# Redesigning a minibinder for an archaeal UPF0248 protein

The starting design is a 78-residue, three-helix minibinder that lays its first helix across its target, UPF0248 protein HZB03_02475 from a Candidatus Woesearchaeota archaeon. Nothing here comes from an experiment: all structures and binding effects are computed.

Target sequence: MQPIRELLSKIMWDPNENPELYSIFYLDRIKNKLAEVTFEDIISISENFMLITHDDEQVDIPLHRVREVRCEGKLIWQRPKSEMD

Starting binder: GEESEYSLKARKFRRRMERQAKKFVRYLRRKVREKAKGKLSKRERRAEYYKMLRPFLRYMPPYAREYFKELVLALLAQ

Structure prediction before any mutation:
């Protein structure tokens, strides 16, 4: 399985990708549920974080909290259970 | 002339980078405004922008890095 940072960077910056087709699901530690973010709401991606807009606030989300990535609703990346907290 | 599929992809990609640069500039201006609280000179604000921009360029693909940097700097100059 490709590292999540490499996948997200490819989708964001590769001319042959269409970020509009993708959704990212991460663990919201406050609600203890998966939350969805799209690339429209991603401001930037760094080594270990993605900076997103959430409820008009800017939040750094650790990339290790990302659980799934879907393209047109289809699962294309999933964090292995061995790597989950 | 007649526009190829390749040229259309390039234009779409450039527009996408412009949109992304606008989002990033909005973020940079907000963070520098919060930090400066009206106390930084023009030169000092520009230095803060570069300091914040540099780490994000590191994690971009090389082929996008220079163009994105130029877009961000041009928007900050407005």

The target's Trp13 sits among binder residues Phe13, Met17, Gln20, Met60, Pro61 and Phe68. The binder's Arg16, Gln20 and Lys23 hydrogen-bond to target backbone, while its Phe24, Tyr27 and Phe56 rest against the target's strands. Each variant is made from, and compared with, the best design so far, called the template.

## 1. Q20E and F68A

Q: What do Q20E in helix 1 and F68A in helix 3 do?

A: They are predicted to diminish binding. Binder Glu20 still lies against target Met12 and Trp13, but lacks glutamine's amide donor and loses the hydrogen bonds to the backbone of target Ile42 and Ile43. Binder Ala68 no longer reaches target Trp13. Either loss could be responsible.

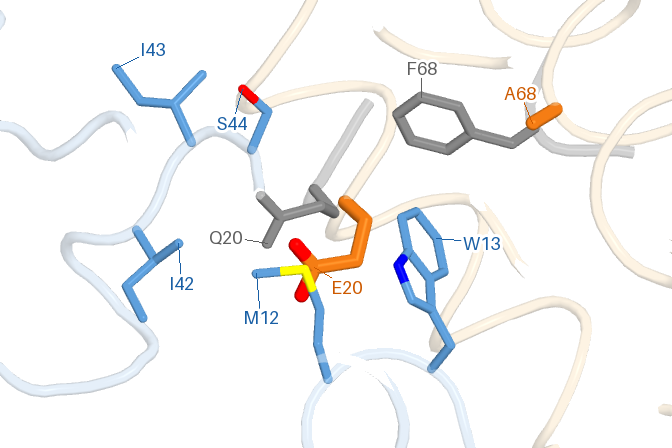
Q20E and F68A near target Met12, Trp13, Ile42 and Ile43, with old side chains gray, new ones orange and target residues blue. Dashes in these pictures mark polar contacts in a single prediction; the text follows the consensus of the predictions, so the two can differ.

## 2. F13L, F24Y and R43G

Q: How do F13L and F24Y in helix 1 fare with R43G in helix 2?

A: Predicted binding diminishes. Binder Leu13 keeps target Trp13 but lets go of Pro15, while binder Tyr24 adds target Ile43 to its Ser44 contact. Binder position 43 has no lasting contact either way, though a flexible glycine may weaken its helix.

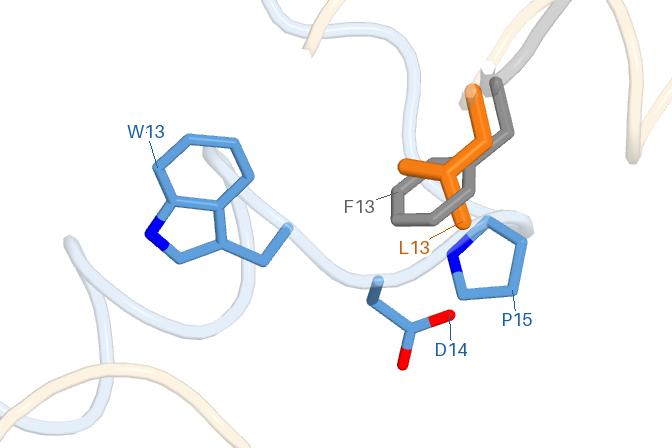
F13L beside target Trp13, Asp14 and Pro15.

## 3. R16L, K23I and P61F

Q: What follows from R16L and K23I in helix 1, plus P61F in a loop?

A: Binding is predicted to diminish sharply. The variant cannot be placed reliably, so its contacts are unknown. Leucine and isoleucine cannot donate the side-chain hydrogen bonds that binder Arg16 and Lys23 offer the target backbone, and phenylalanine may fit poorly where binder Pro61 meets target Trp13.

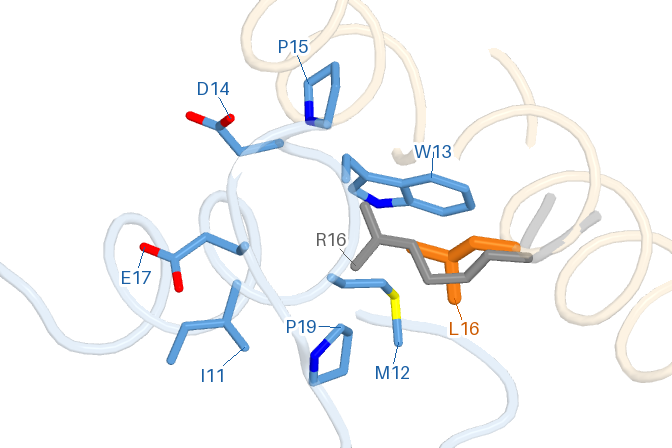
R16L laid onto the template's pose, with target Asp14, Glu17 and Pro19.

## 4. M17I, Y27F and K31P

Q: How does helix 1 respond to M17I, Y27F and K31P?

A: The trio is expected to diminish binding. Binder Ile17 only grazes target Trp13, where methionine sits snugly, while binder Phe27 keeps tyrosine's contacts with target Ile43, Leu51 and Gln58. Binder Pro31 makes no lasting contact, but proline lacks a backbone NH and may distort the helix.

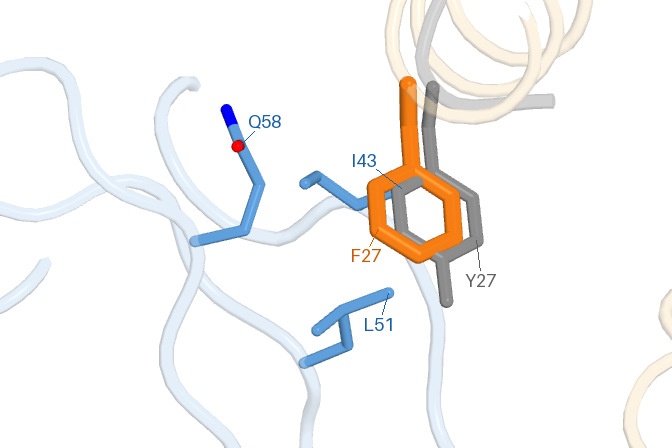
Y27F with target Ile43, Leu51 and Gln58.

## 5. R30L, F56R and Y63R

Q: What about R30L, F56R and Y63R, one in each helix?

A: Predicted binding is essentially unchanged, and the template stays. Binder Arg56 keeps phenylalanine's contact with target Ser44 and adds a hydrogen bond to it. However, binder Leu30 scarcely reaches target Gln58, and binder Arg63 loses target Pro15. Gain and losses may cancel.

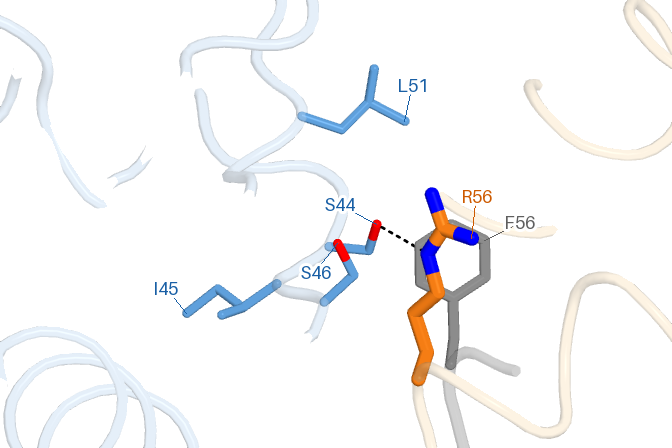
F56R beside target Ser44, Ile45, Ser46 and Leu51.

## 6. Y6E, R16V and R54I

Q: Where do Y6E and R16V in helix 1, with R54I in helix 2, lead?

A: They are predicted to boost binding, and all three enter the template. Binder Val16 trades arginine's hydrogen bonds to the backbone of target Asp14 and Glu17 for nonpolar contact with target Trp13 and Pro15. Binder Arg19 steps in, bonding to the backbone of target Met12 and leaning on target Pro19, which may compensate. Binder positions 6 and 54 make no lasting contact, but could contribute indirectly.

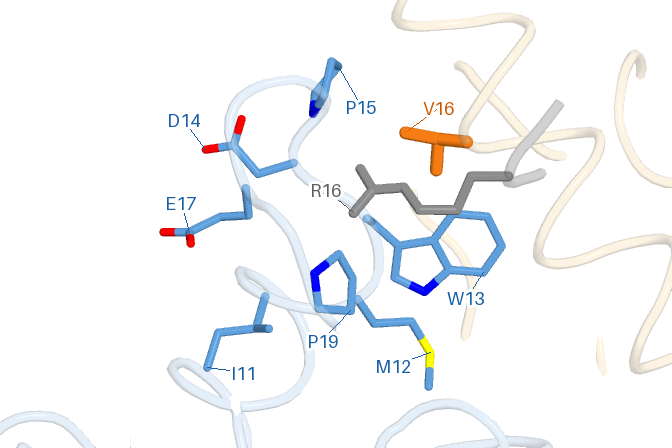
R16V among target Met12, Trp13, Asp14, Pro15 and Glu17.

## 7. K12E, R15Q and V16T

Q: What happens with K12E, R15Q and V16T, clustered in helix 1?

A: Modelled binding diminishes greatly. Binder Glu12 loses lysine's hydrogen bond to target Asn16, and all three positions loosen or lose contact with target Pro15. Threonine resembles valine in shape, but its hydroxyl may suit this nonpolar patch less well. Binder Arg19 also releases target Met12 and Pro19.

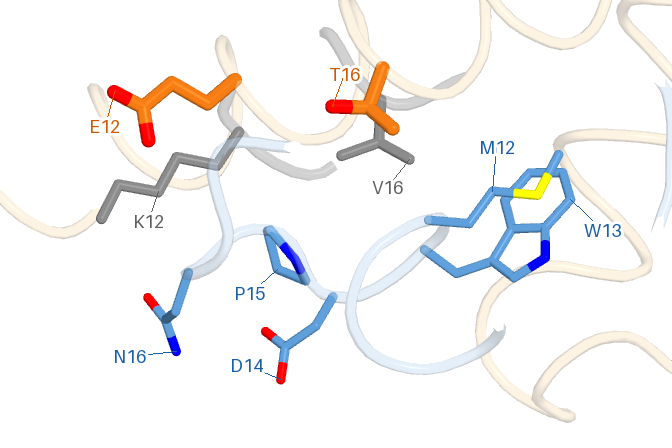
V16T and K12E with target Met12, Trp13, Pro15 and Asn16.

## 8. V16G, R30K and Y63E

Q: How do V16G and R30K in helix 1 combine with Y63E in helix 3?

A: Together they are predicted to diminish binding. Binder Gly16 has no side chain to cover target Trp13 and Pro15, binder Glu63 loses a faint contact with that tryptophan, and binder Arg19 again disengages. Binder Lys30 retains a hydrogen bond to the backbone of target Asp56 and adds one to target Gln58, apparently without making up the difference.

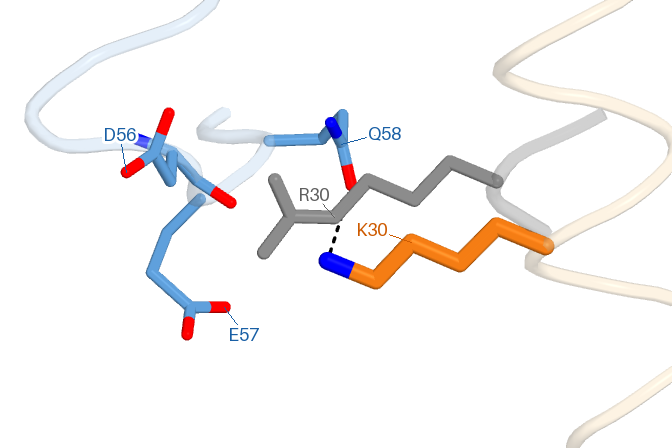
R30K near target Asp56, Glu57 and Gln58.

## 9. V16N, R19K and Y63L

Q: What is the effect of V16N and R19K in helix 1, with Y63L in helix 3?

A: The prediction is greatly diminished binding. Binder Asn16 bonds to the backbone of target Met12 but gives up valine's nonpolar contacts. Binder Lys19 loses arginine's hold on target Met12 and Pro19, and binder Leu63 has no lasting partner. The new bond seems merely to replace the lost one, leaving less packing overall.

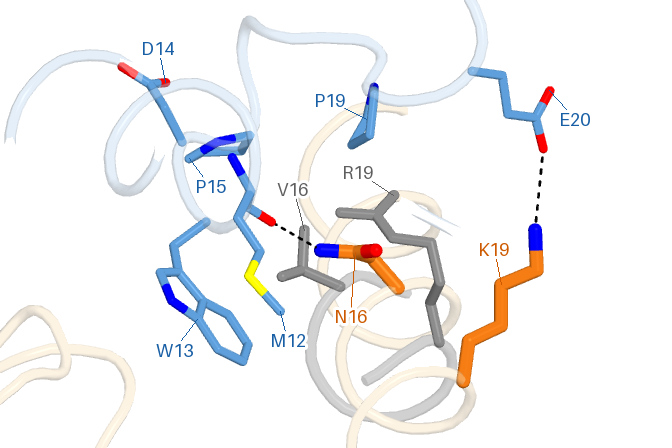
V16N and R19K beside target Met12, Trp13, Pro15, Pro19 and Glu20.

## 10. F13E, Y63E and F68V

Q: What comes of F13E in helix 1 alongside Y63E and F68V in helix 3?

A: They are expected to diminish binding severely, and the variant's placement is uncertain. In the template, binder Phe68 presses against target Trp13, while binder Phe13 and Tyr63 skim target Pro15 and Trp13, respectively. Exchanging these rings for charged or smaller groups may undo the pocket around the tryptophan, or the binder's own core.

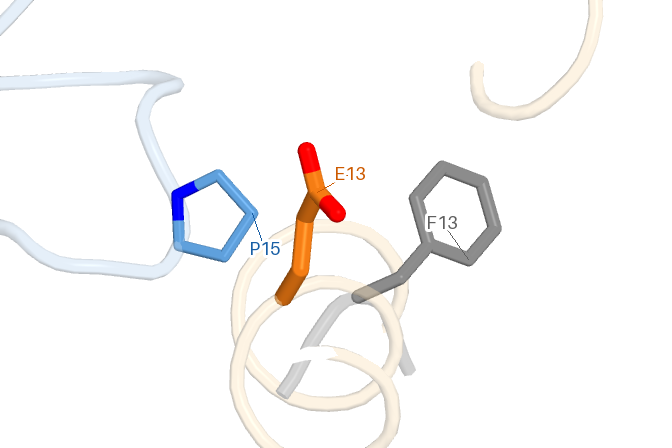
F13E superimposed on the template's pose, near target Pro15.

## 11. R19L, K31L and Y59G

Q: How does the design take R19L and K31L in helix 1, with Y59G in helix 2?

A: Computed binding diminishes steeply, with no dependable arrangement to inspect. Leucine cannot reproduce binder Arg19's hydrogen bond to the backbone of target Met12, and glycine removes the ring that binder Tyr59 sets against target Ile45 and Ser46. Binder Lys31 has only a glancing contact with target Gln58 to lose.

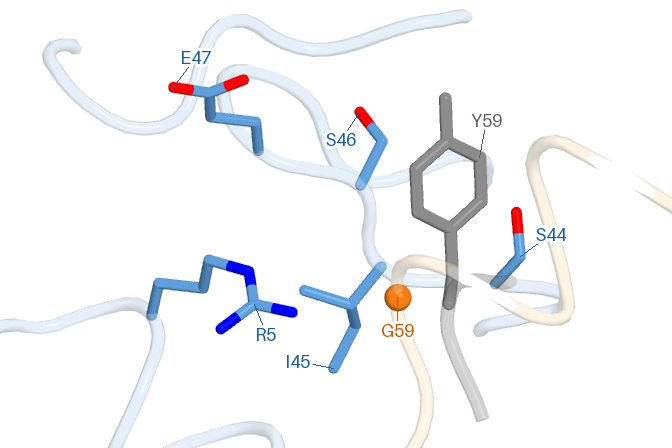
Y59G with target Ser44, Ile45, Ser46 and Glu47.

## 12. F13A and Y27W

Q: What if helix 1 carries F13A and Y27W?

A: This pair is predicted to diminish binding greatly, leaving the complex's geometry unresolved. Tryptophan may be too bulky for binder Tyr27's seat on target Ile43, Leu51 and Gln58. Binder Phe13 only brushes target Pro15 in this template, but alanine could leave a cavity within the binder.

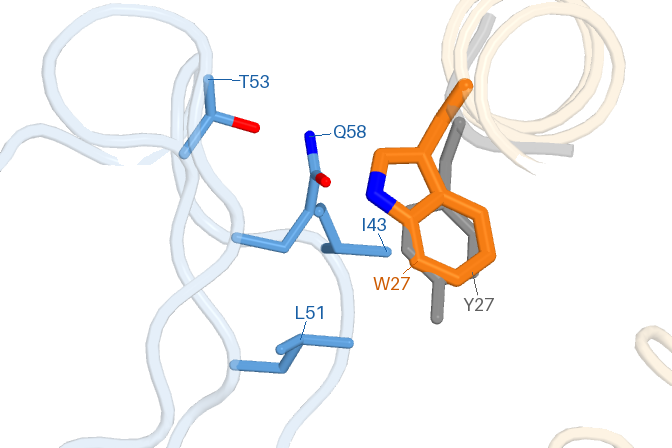
Y27W overlaid on the template's pose, with target Ile43, Leu51, Thr53 and Gln58.

## 13. K12R, K23R and Y27F

Q: What do K12R, K23R and Y27F, all in helix 1, change?

A: Though conservative, they sharply diminish predicted binding, and no trustworthy placement emerges. In the template, binder Lys12 bonds to target Asn16, and binder Lys23 to the backbone of target Phe39 and Ile42. Arginine's broader tip may not fit these sites. Y27F preserves its contacts in variant 4, but that variant also loses ground, so the hydroxyl could matter.

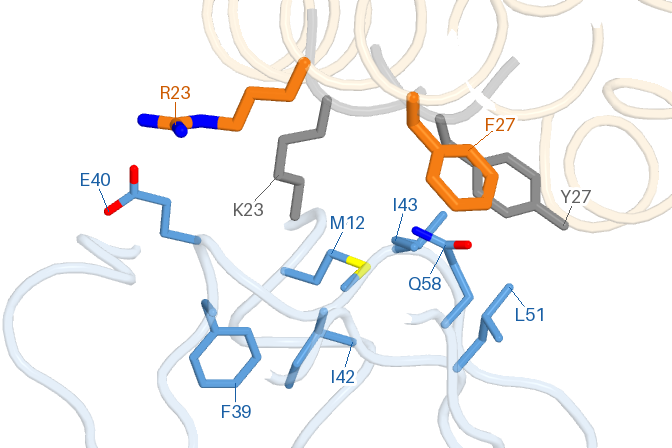
K23R and Y27F laid onto the template's pose, near target Phe39, Ile42, Ile43, Leu51 and Gln58.

## 14. V16R and A64V

Q: How do V16R in helix 1 and A64V in helix 3 play out?

A: They are predicted to boost binding, and both join the template. Restored binder Arg16 bonds to the backbone of target Met12, Asp14 and Glu17 and rests on target Pro19, taking over from binder Arg19. Binder Val64 reaches target Trp13, which alanine does not, plausibly filling out the pocket. Since neither swap between arginine and valine is made alone, which is preferable remains open.

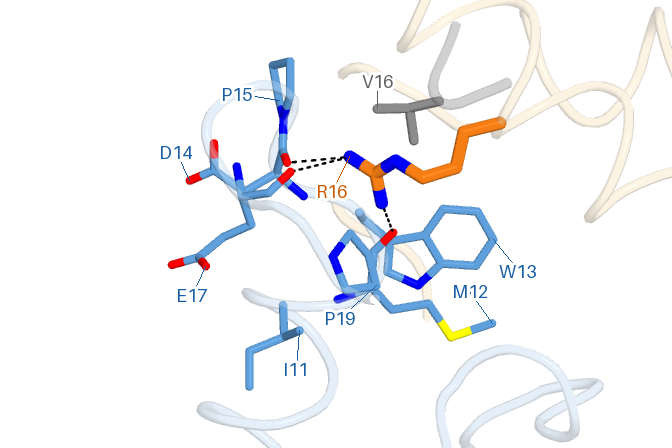
V16R among target Met12, Asp14, Glu17 and Pro19.

## 15. M17V, F56Q and E70R

Q: What results from M17V, F56Q and E70R, in helices 1, 2 and 3?

A: Predicted binding gets a boost, and all three are carried forward. Binder Val17 maintains contact with target Trp13. Binder Gln56 exchanges packing against target Ser44 for a hydrogen bond to the backbone of target Ile45, a natural partner for an amide. Binder Arg70 stays off the interface, while binder Tyr63 gains a bond to the backbone of target Trp13. The new bonds may explain the gain.

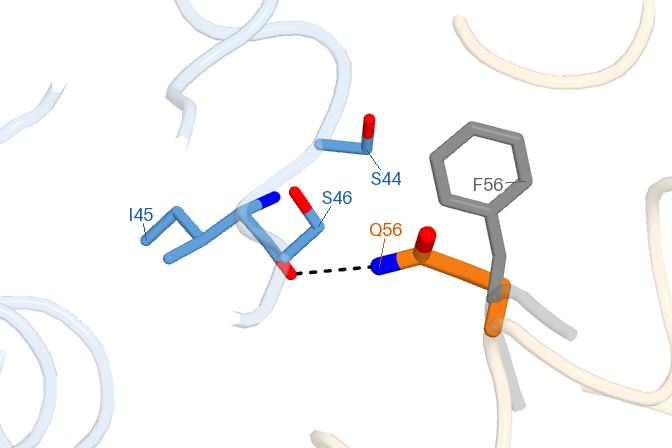
F56Q beside target Ser44, Ile45 and Ser46.

## 16. L8I, K31R and R43E

Q: What do L8I and K31R in helix 1 do with R43E in helix 2?

A: Binding is predicted to hold about steady, so the template is retained. None of these binder positions consistently touches the target before or after, which fits the result.

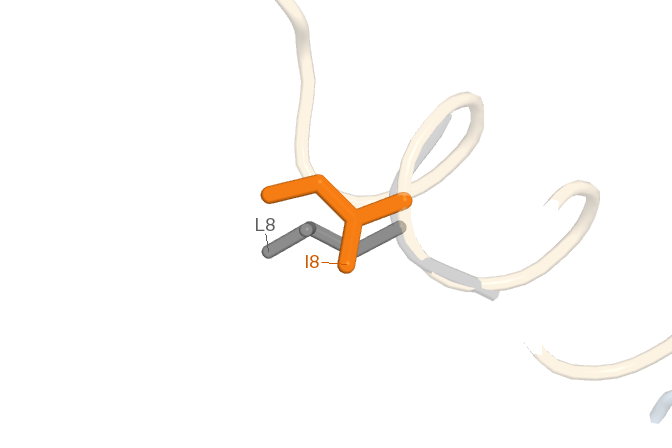
L8I, with no target residue close enough to draw.

## The resulting design

The best design is variant 15, with far better predicted binding than the start. It carries Y6E, M17V, R54I, F56Q, A64V and E70R, while binder position 16 is back to arginine.

Final binder: GEESEESLKARKFRRRVERQAKKFVRYLRRKVREKAKGKLSKRERRAEYYKMLIPQLRYMPPYVREYFKRLVLALLAQ

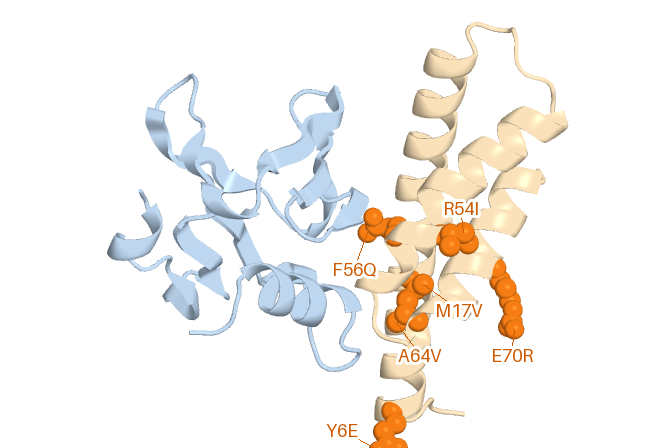
The final complex, with the target pale blue, the binder pale orange and side chains that differ from the start as orange spheres.

## What this target wants

Every variant combines substitutions, so lessons about single positions are inferences. The predictions favor a nonpolar pocket around target Trp13, built from binder Phe13, Val17, Met60, Pro61, Val64 and Phe68, with binder Tyr63 covering target Pro15.

They also favor side chains that hydrogen-bond to target backbone. Binder Arg16 serves target Met12, Asp14 and Glu17; binder Gln20 serves target Ile42 and Ile43; binder Lys23 serves target Phe39, Glu40 and Ile42; and binder Gln56 serves target Ile45. Valine is a workable alternative at binder position 16 when Arg19 on the same helix supplies the backbone bond. Aromatic rings at binder Phe24, Tyr27 and Tyr59 cover the target's strands and adjoining loop.

The predictions argue against shrinking or charging the rings at binder positions 13 and 68, replacing its Gln20, Lys23 or Tyr27, putting small polar residues at its position 16, and introducing glycine or proline into its helices.